The target was the osmotically inducible protein OsmC from Sphingomonadales, or possibly one domain of it: MVTSAPRIREIIDATGIRLRVTLDAGAHGPSLRLGRPDLEAEVRLDVHGADLLCGYLIAARLAGRQQLPDETSYGPLAATFSLAHDPVVRIEVRRHLLDDAMLTIPATMWDRLYAELCIVGAHARALCGCTATSQAA

The starting binder was a 117-residue nanobody: QVQLQESGGGLVEAGGSLRLSCLGSGLTLSTVFMGWFRQAPGKEREFVASISFMGGSTNYADSVKGRFTISRDNAKNTVYLQMSSLKPEDTAVYYCAGFFPDVSVVWGQGTQVTVSS

In silico complex, binder last:
Amino acid sequence: MVTSAPRIREIIDATGIRLRVTLDAGAHGPSLRLGRPDLEAEVRLDVHGADLLCGYLIAARLAGRQQLPDETSYGPLAATFSLAHDPVVRIEVRRHLLDDAMLTIPATMWDRLYAELCIVGAHARALCGCTATSQAA
Amino acid sequence: QVQLQESGGGLVEAGGSLRLSCLGSGLTLSTVFMGWFRQAPGKEREFVASISFMGGSTNYADSVKGRFTISRDNAKNTVYLQMSSLKPEDTAVYYCAGFFPDVSVVWGQGTQVTVSS
């Protein structure tokens, strides 16, 4: 296959909730799809959105009772991250001519998702052609 | 030994500036998410700022947005918090923390920042 196949991983928390993490190689660079099959819900992020989500998960995990401001990424895959009751991290992506896409990440999933986003970052660098497919030395 | 060591705290007048540093030893800070947190006496520790190891994305608490800037110097294995327009409400012990892919967290010992009116 000339093009890279998507990288697909599933994260499962202790209650059996599944989160599918898919890294796509795209014409405009790598993008990340986060899906909860149980809710039939999926959002798509670019690398900048994924970076912001990493930081937001850290902040949410350590916030205690602190409220966190919403954070919004920029660009055609702009997403808004918020900390809501329960607690959950909410991801909203506005789509032109369609309903907004929305996904919630329960607190039981935050650490697993953070760990996977660290791995996805390494693979996204490989797709950008930095040094991932050939060693610099 | 994985350690984080903060420095740069002190006494400063309101409206002043300080730069905090967080030096890593036994770990490479460019491979972990780094954050700054603070704790005032009698209050819970609160998030201040974070910086991604991947794309360098930053996050800030509302109370410091526009006044504080987090940055990283990978050659020096150091993360900084540039604090400007300081207010008495910023008085706290400031801690840096590293967030590892295995979800463990390493905390520094803290550096005191005191902002006088």

The site lay mainly on two helical stretches of the target, Val47 to Leu62 and Asp111 to Arg125. Numbering is sequential along each chain and follows no antibody scheme. All structures and outcomes described here were computed, and none was measured. The starting nanobody, which the calculation could not place confidently on the target, served as the first reference.

## Trial 1: Positions 53 and 100

Phe53→Ser/Phe100→Leu removed aromatic rings from CDR2 and CDR3, neither with established contacts. The calculation disfavored the pair. The variant also lacked a reliable pose, so contacts offered no explanation.

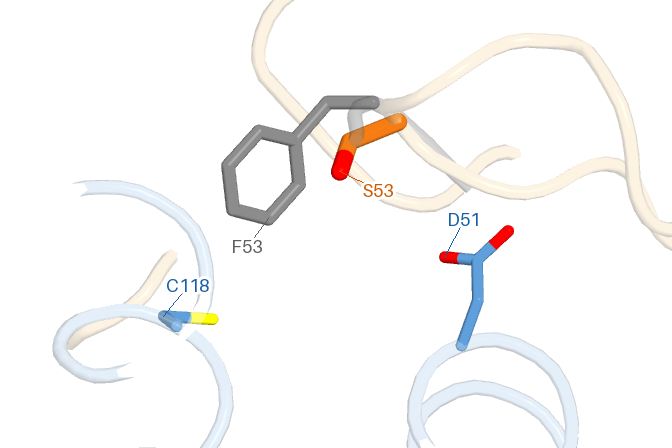
Phe53→Ser near target Asp51 and Cys118, with the old side chain gray, the new one orange and target residues blue. The close-ups each come from a single predicted structure, whose polar contacts are dashed; the discussion ignores those that don't recur across predictions.

## Trial 2: Positions 99 and 105

Phe99→Gln/Val105→Gln put polar amides in place of two hydrophobic CDR3 residues whose partners were unknown. This variant was disfavored. Its placement remained uncertain, leaving the cause open.

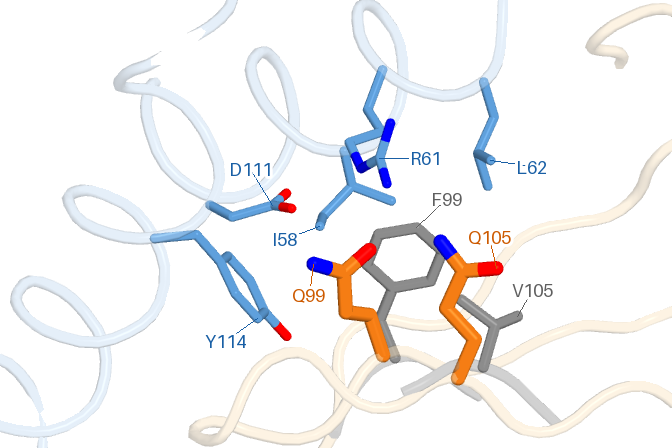
Phe99→Gln/Val105→Gln with target Ile58, Arg61, Leu62, Asp111 and Tyr114.

## Trial 3: Position 57

Ser57→Thr added a methyl group to a CDR2 residue with no defined contacts. The calculation strongly favored it, and it became the reference. A confident pose emerged, with Thr57 resting against target His48 and Asp51 and hydrogen-bonding to Asp51 through both backbone and side chain. Threonine keeps serine's hydroxyl but is more conformationally restricted, which may have steadied the loop around the carboxylate.

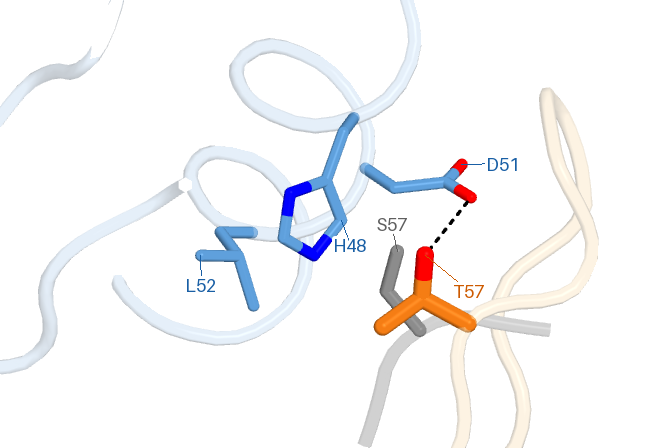
Ser57→Thr with target His48, Asp51 and Leu52.

## Trial 4: Positions 33 and 52

Phe33→Pro/Ser52→Thr altered CDR1 and CDR2. Phe33 had lain against target Cys54, Gly55, Ile58 and Tyr114, with a backbone hydrogen bond to Tyr114, while Ser52 had touched and hydrogen-bonded to Asp51. The pair was strongly disfavored, and no dependable pose remained. Proline lacks both the aromatic surface and a backbone NH, though threonine's branch could also have interfered.

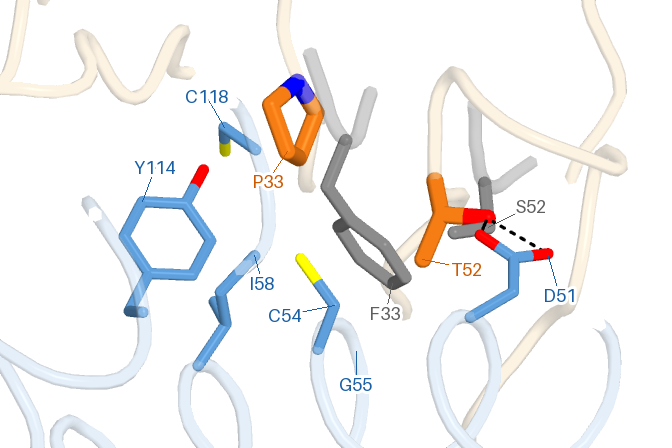
Phe33→Pro/Ser52→Thr with target Asp51, Cys54, Gly55, Ile58, Tyr114 and Cys118.

## Trial 5: Position 99

Phe99→Leu shortened a CDR3 residue that had contacted target Ile58 and Leu62 and both touched and hydrogen-bonded to Tyr114. The calculation disfavored it. Leu99 kept Ile58 and Tyr114 but lost Leu62, and the nanobody shifted. Binder Arg45 gained a hydrogen bond to the backbone of target Leu62, while binder Phe47 and Asp62 met target Ala59 and Pro69, respectively. However, Phe33 lost its bond to Tyr114, and Phe53 left Cys54 and Tyr114. The larger ring apparently helped to seat the neighboring loops.

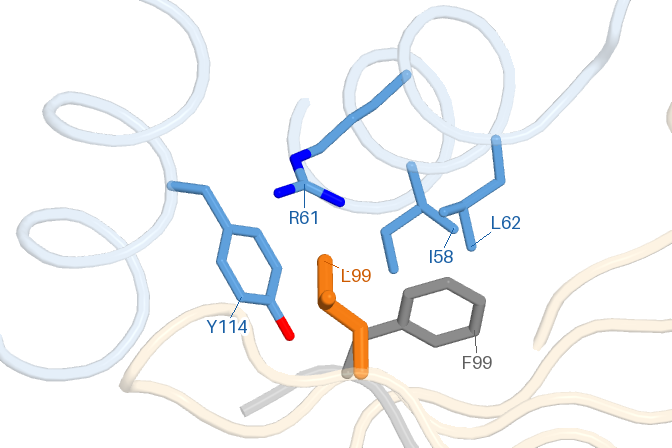
Phe99→Leu with target Ile58, Arg61, Leu62 and Tyr114.

## Trial 6: Positions 52 and 54

Ser52→His/Met54→Leu changed two CDR2 residues hydrogen-bonded to target Asp51, the methionine through its backbone. Met54 had also reached target Ala50, Leu117, Val120 and Gly121. The variant was heavily disfavored and could not be placed with confidence. An imidazole may have been a poor substitute for the small hydroxyl, but leucine's share was not isolated.

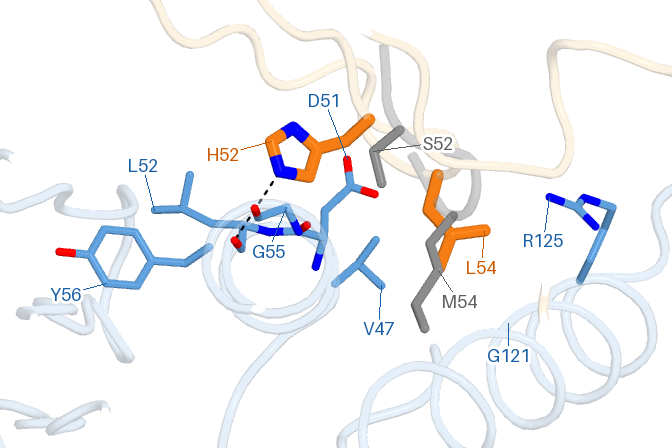
Ser52→His/Met54→Leu with target Val47, Asp51, Leu52, Gly55, Tyr56, Gly121 and Arg125.

## Trial 7: Positions 52 and 55

Ser52→Met/Gly55→Lys lengthened two residues that had bonded to target Asp51, through side chain and backbone respectively. The calculation disfavored the combination, although a pose survived. Met52 touched target Asp51 and Gly55 without hydrogen bonding, while Lys55 kept the backbone bond and reached His48. The extra packing probably did not make up for the missing hydroxyl or the loss of glycine's flexibility.

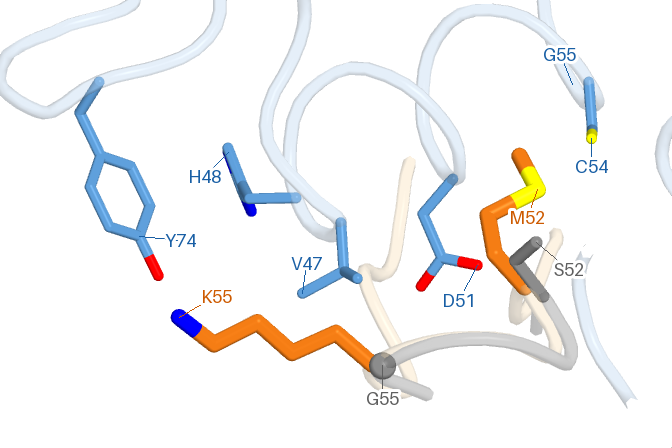
Ser52→Met/Gly55→Lys with target Val47, His48, Asp51, Cys54, Gly55 and Tyr74.

## Trial 8: Positions 99 and 101

Phe99→Leu/Pro101→Asn combined the earlier edit beside target Ile58, Leu62 and Tyr114 with replacement of a proline that had rested on Ala115 and Cys118. It was strongly disfavored, and the pose became uncertain. Since Leu99 alone had retained a pose, Asn101 probably added to the damage, being polar and less rigid.

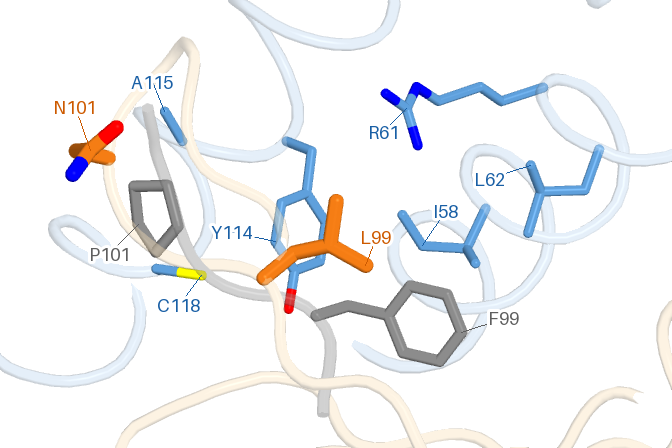
Phe99→Leu/Pro101→Asn with target Ile58, Arg61, Leu62, Tyr114, Ala115 and Cys118.

## Trial 9: Positions 52 and 53

Ser52→Thr/Phe53→Leu modified the serine bonded to target Asp51 and a ring that had covered Cys54, Tyr114, Leu117 and Cys118. The calculation disfavored this by a wide margin and found no reliable placement. Leucine may have underfilled the space between the helices, or threonine may have disturbed the loop.

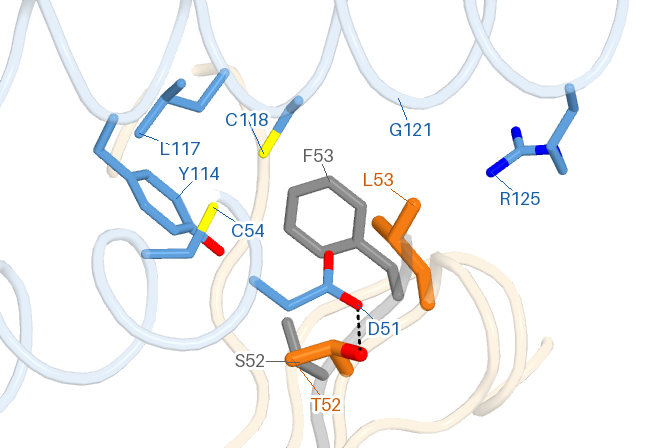
Ser52→Thr/Phe53→Leu with target Asp51, Cys54, Tyr114, Leu117, Cys118, Gly121 and Arg125.

## Trial 10: Position 101

Pro101→Phe introduced an aromatic ring where proline had met target Ala115 and Cys118. This single edit was strongly disfavored and abolished the confident pose. As with asparagine, the result suggested that CDR3 needed proline's compact shape or backbone constraint, and that hydrophobicity alone was insufficient.

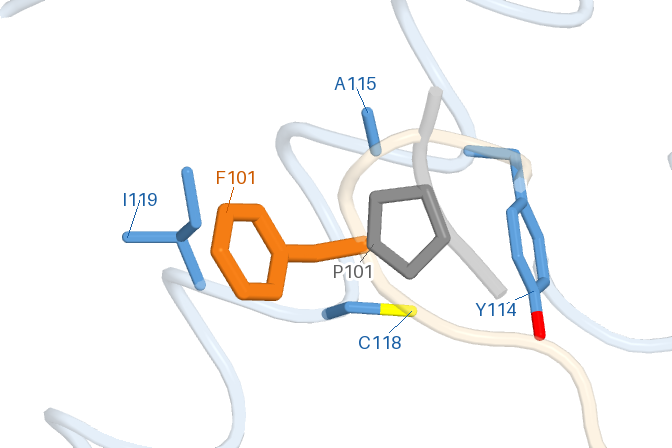
Pro101→Phe with target Tyr114, Ala115, Cys118 and Ile119.

## Trial 11: Positions 33 and 54

Phe33→Leu/Met54→Gln removed the ring against target Cys54, Gly55, Ile58 and Tyr114 and placed an amide where methionine had touched Ala50, Leu117, Val120 and Gly121. The calculation strongly disfavored it, leaving no trustworthy pose. Either edit could have impaired nonpolar packing.

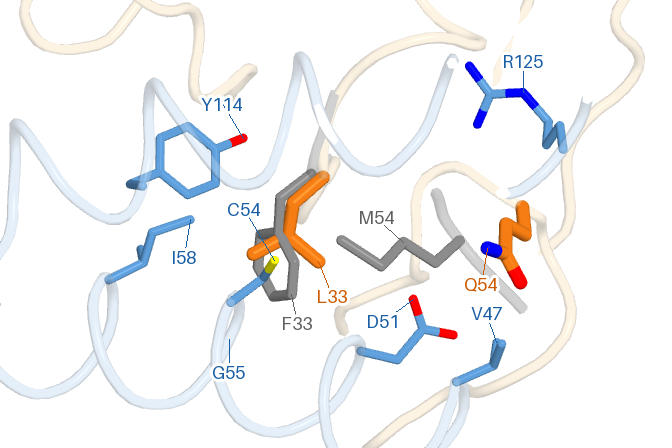
Phe33→Leu/Met54→Gln laid onto the earlier design's pose, with target Val47, Asp51, Cys54, Gly55, Ile58, Tyr114 and Arg125.

## Trial 12: Positions 30 and 33

Ser30→Gly/Phe33→Tyr changed two CDR1 residues. Ser30 had only grazed target Arg125, whereas Phe33 had contacted Cys54, Gly55, Ile58 and Tyr114. The calculation favored the pair, which became the reference. Gly30 made no lasting contact, Tyr33 kept all the ring's partners except Cys54 along with the backbone bond to Tyr114, and Thr57 gained target Leu52. Retaining an aromatic ring probably preserved the fit, but these small differences did not clearly explain the gain or assign it to either edit.

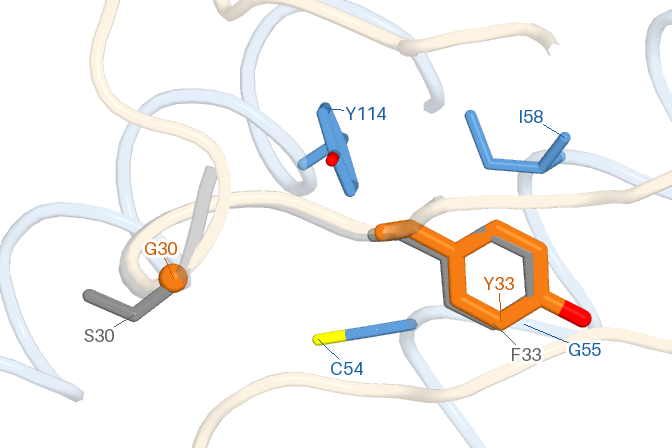
Ser30→Gly/Phe33→Tyr with target Cys54, Gly55, Ile58 and Tyr114.

## Trial 13: Positions 55 and 57

Gly55→Phe/Thr57→Ile made CDR2 more hydrophobic. Both old residues had bonded to target Asp51 through their backbones, and Thr57 had also supplied a hydroxyl and touched His48 and Leu52. The variant was heavily disfavored, with no confident placement. Isoleucine cannot offer the carboxylate a side-chain hydrogen bond, and phenylalanine may have strained the turn.

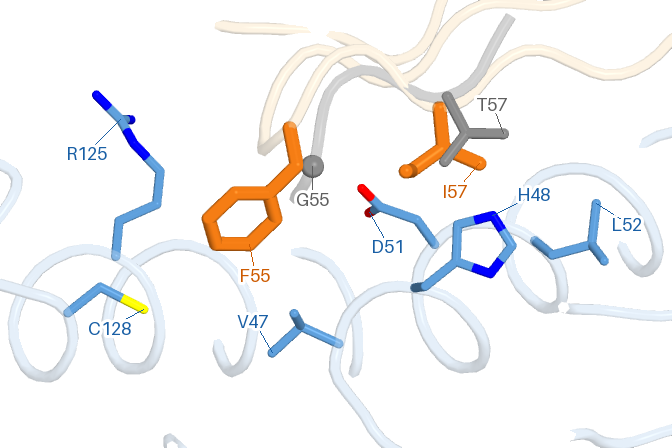
Gly55→Phe/Thr57→Ile with target Val47, His48, Asp51, Leu52, Arg125 and Cys128.

## Trial 14: Positions 54 and 103

Met54→Ile/Val103→Gly replaced the methionine spanning target Ala50, Leu117, Val120 and Gly121 and a CDR3 valine lying against Asp111. The pair was favored by the calculation and carried forward as the reference. Ile54 retained only Ala50 and its backbone bond to Asp51. Gly103 gave up Asp111 but formed a backbone hydrogen bond to target Arg61. Glycine may have let CDR3 turn toward the arginine, although neither edit was tested alone.

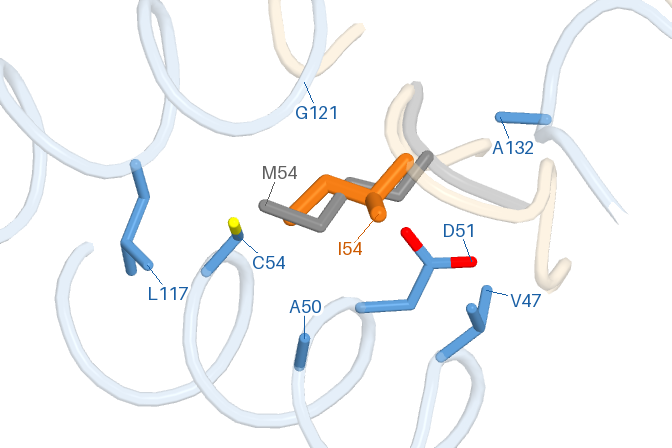
Met54→Ile with target Val47, Ala50, Asp51, Cys54, Leu117, Gly121 and Ala132.

## Trial 15: Positions 33 and 52

Tyr33→Pro/Ser52→Thr revisited these positions in the new reference. There Tyr33 had touched target Cys54, Gly55, Ile58 and Tyr114, and Ser52 had bonded to both the backbone and side chain of Asp51. The calculation strongly disfavored the pair, and the pose was again lost. The intervening edits apparently could not offset removal of the ring, branching at position 52, or both.

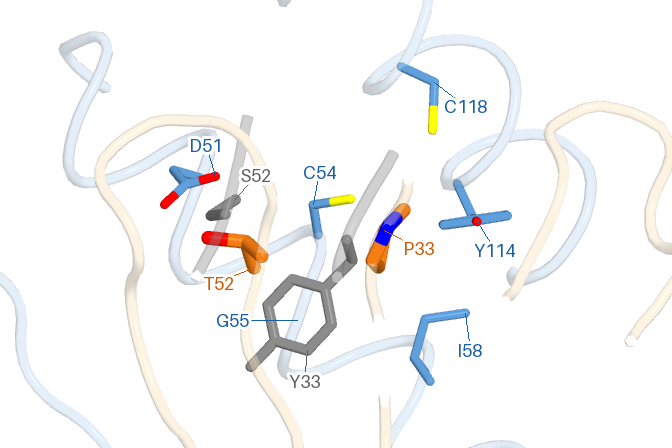
Tyr33→Pro/Ser52→Thr with target Asp51, Cys54, Gly55, Ile58, Tyr114 and Cys118.

## Trial 16: Positions 33 and 56

Tyr33→Arg/Gly56→Leu replaced the ring on target Cys54, Gly55, Ile58 and Tyr114 and a glycine whose backbone had bonded to Asp51. This variant was strongly disfavored and had no reliable pose. A charged side chain may have suited the largely nonpolar patch poorly, and leucine could have distorted the CDR2 turn.

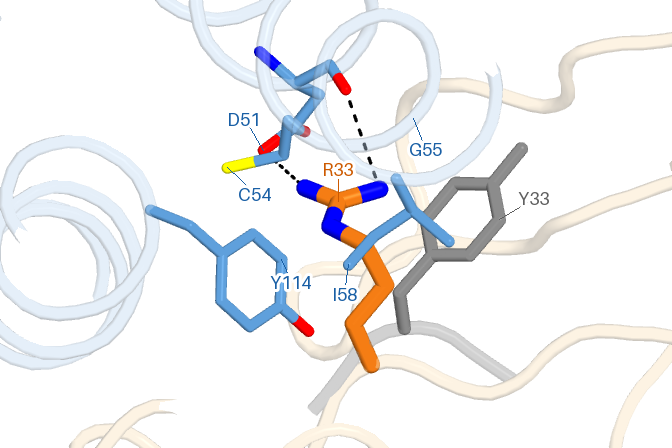
Tyr33→Arg with target Asp51, Cys54, Gly55, Ile58 and Tyr114.

## The resulting design and its interface

The best design came from trial 14 and carried Ser30→Gly/Phe33→Tyr/Met54→Ile/Ser57→Thr/Val103→Gly: QVQLQESGGGLVEAGGSLRLSCLGSGLTLGTVYMGWFRQAPGKEREFVASISFIGGTTNYADSVKGRFTISRDNAKNTVYLQMSSLKPEDTAVYYCAGFFPDGSVVWGQGTQVTVSS

The calculation strongly favored it over the start and predicted its interface with confidence.

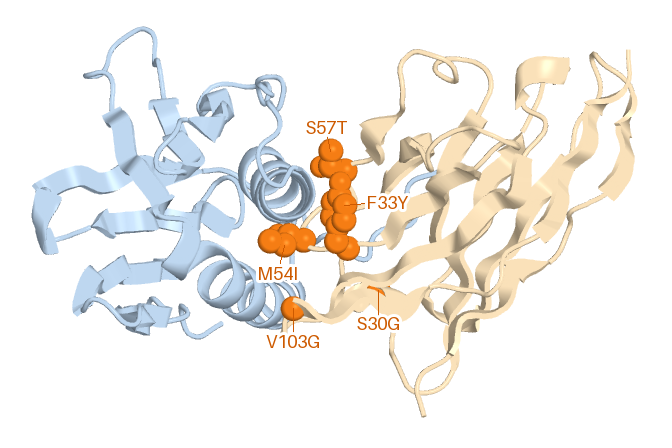
The final complex, with the target pale blue, the binder pale orange and side chains that differ from the start as orange spheres.

The predictions favored a CDR2 that surrounded target Asp51 with hydrogen bonds, supplied by the hydroxyls of Ser52 and Thr57 and the backbone of residues 54 to 57. Beside this polar anchor, they favored aromatic rings on the nonpolar helical surface: Tyr33 against target Cys54, Gly55, Ile58 and Tyr114, Phe53 against Cys54, Tyr114, Leu117 and Cys118, and Phe99 against Ile58 and Leu62. Compact residues completed the modelled interface, with Ile54 on target Ala50, Pro101 on Ala115 and Cys118, and the Gly103 backbone bonded to Arg61.

The clearest edits to avoid were shrinking Phe99 to leucine and enlarging Pro101 to phenylalanine, each disfavored alone. The predictions also argued against removing the rings at positions 33 and 53, replacing Ser52, losing the Thr57 hydroxyl or enlarging the glycines at 55 and 56, although that evidence came only from paired edits.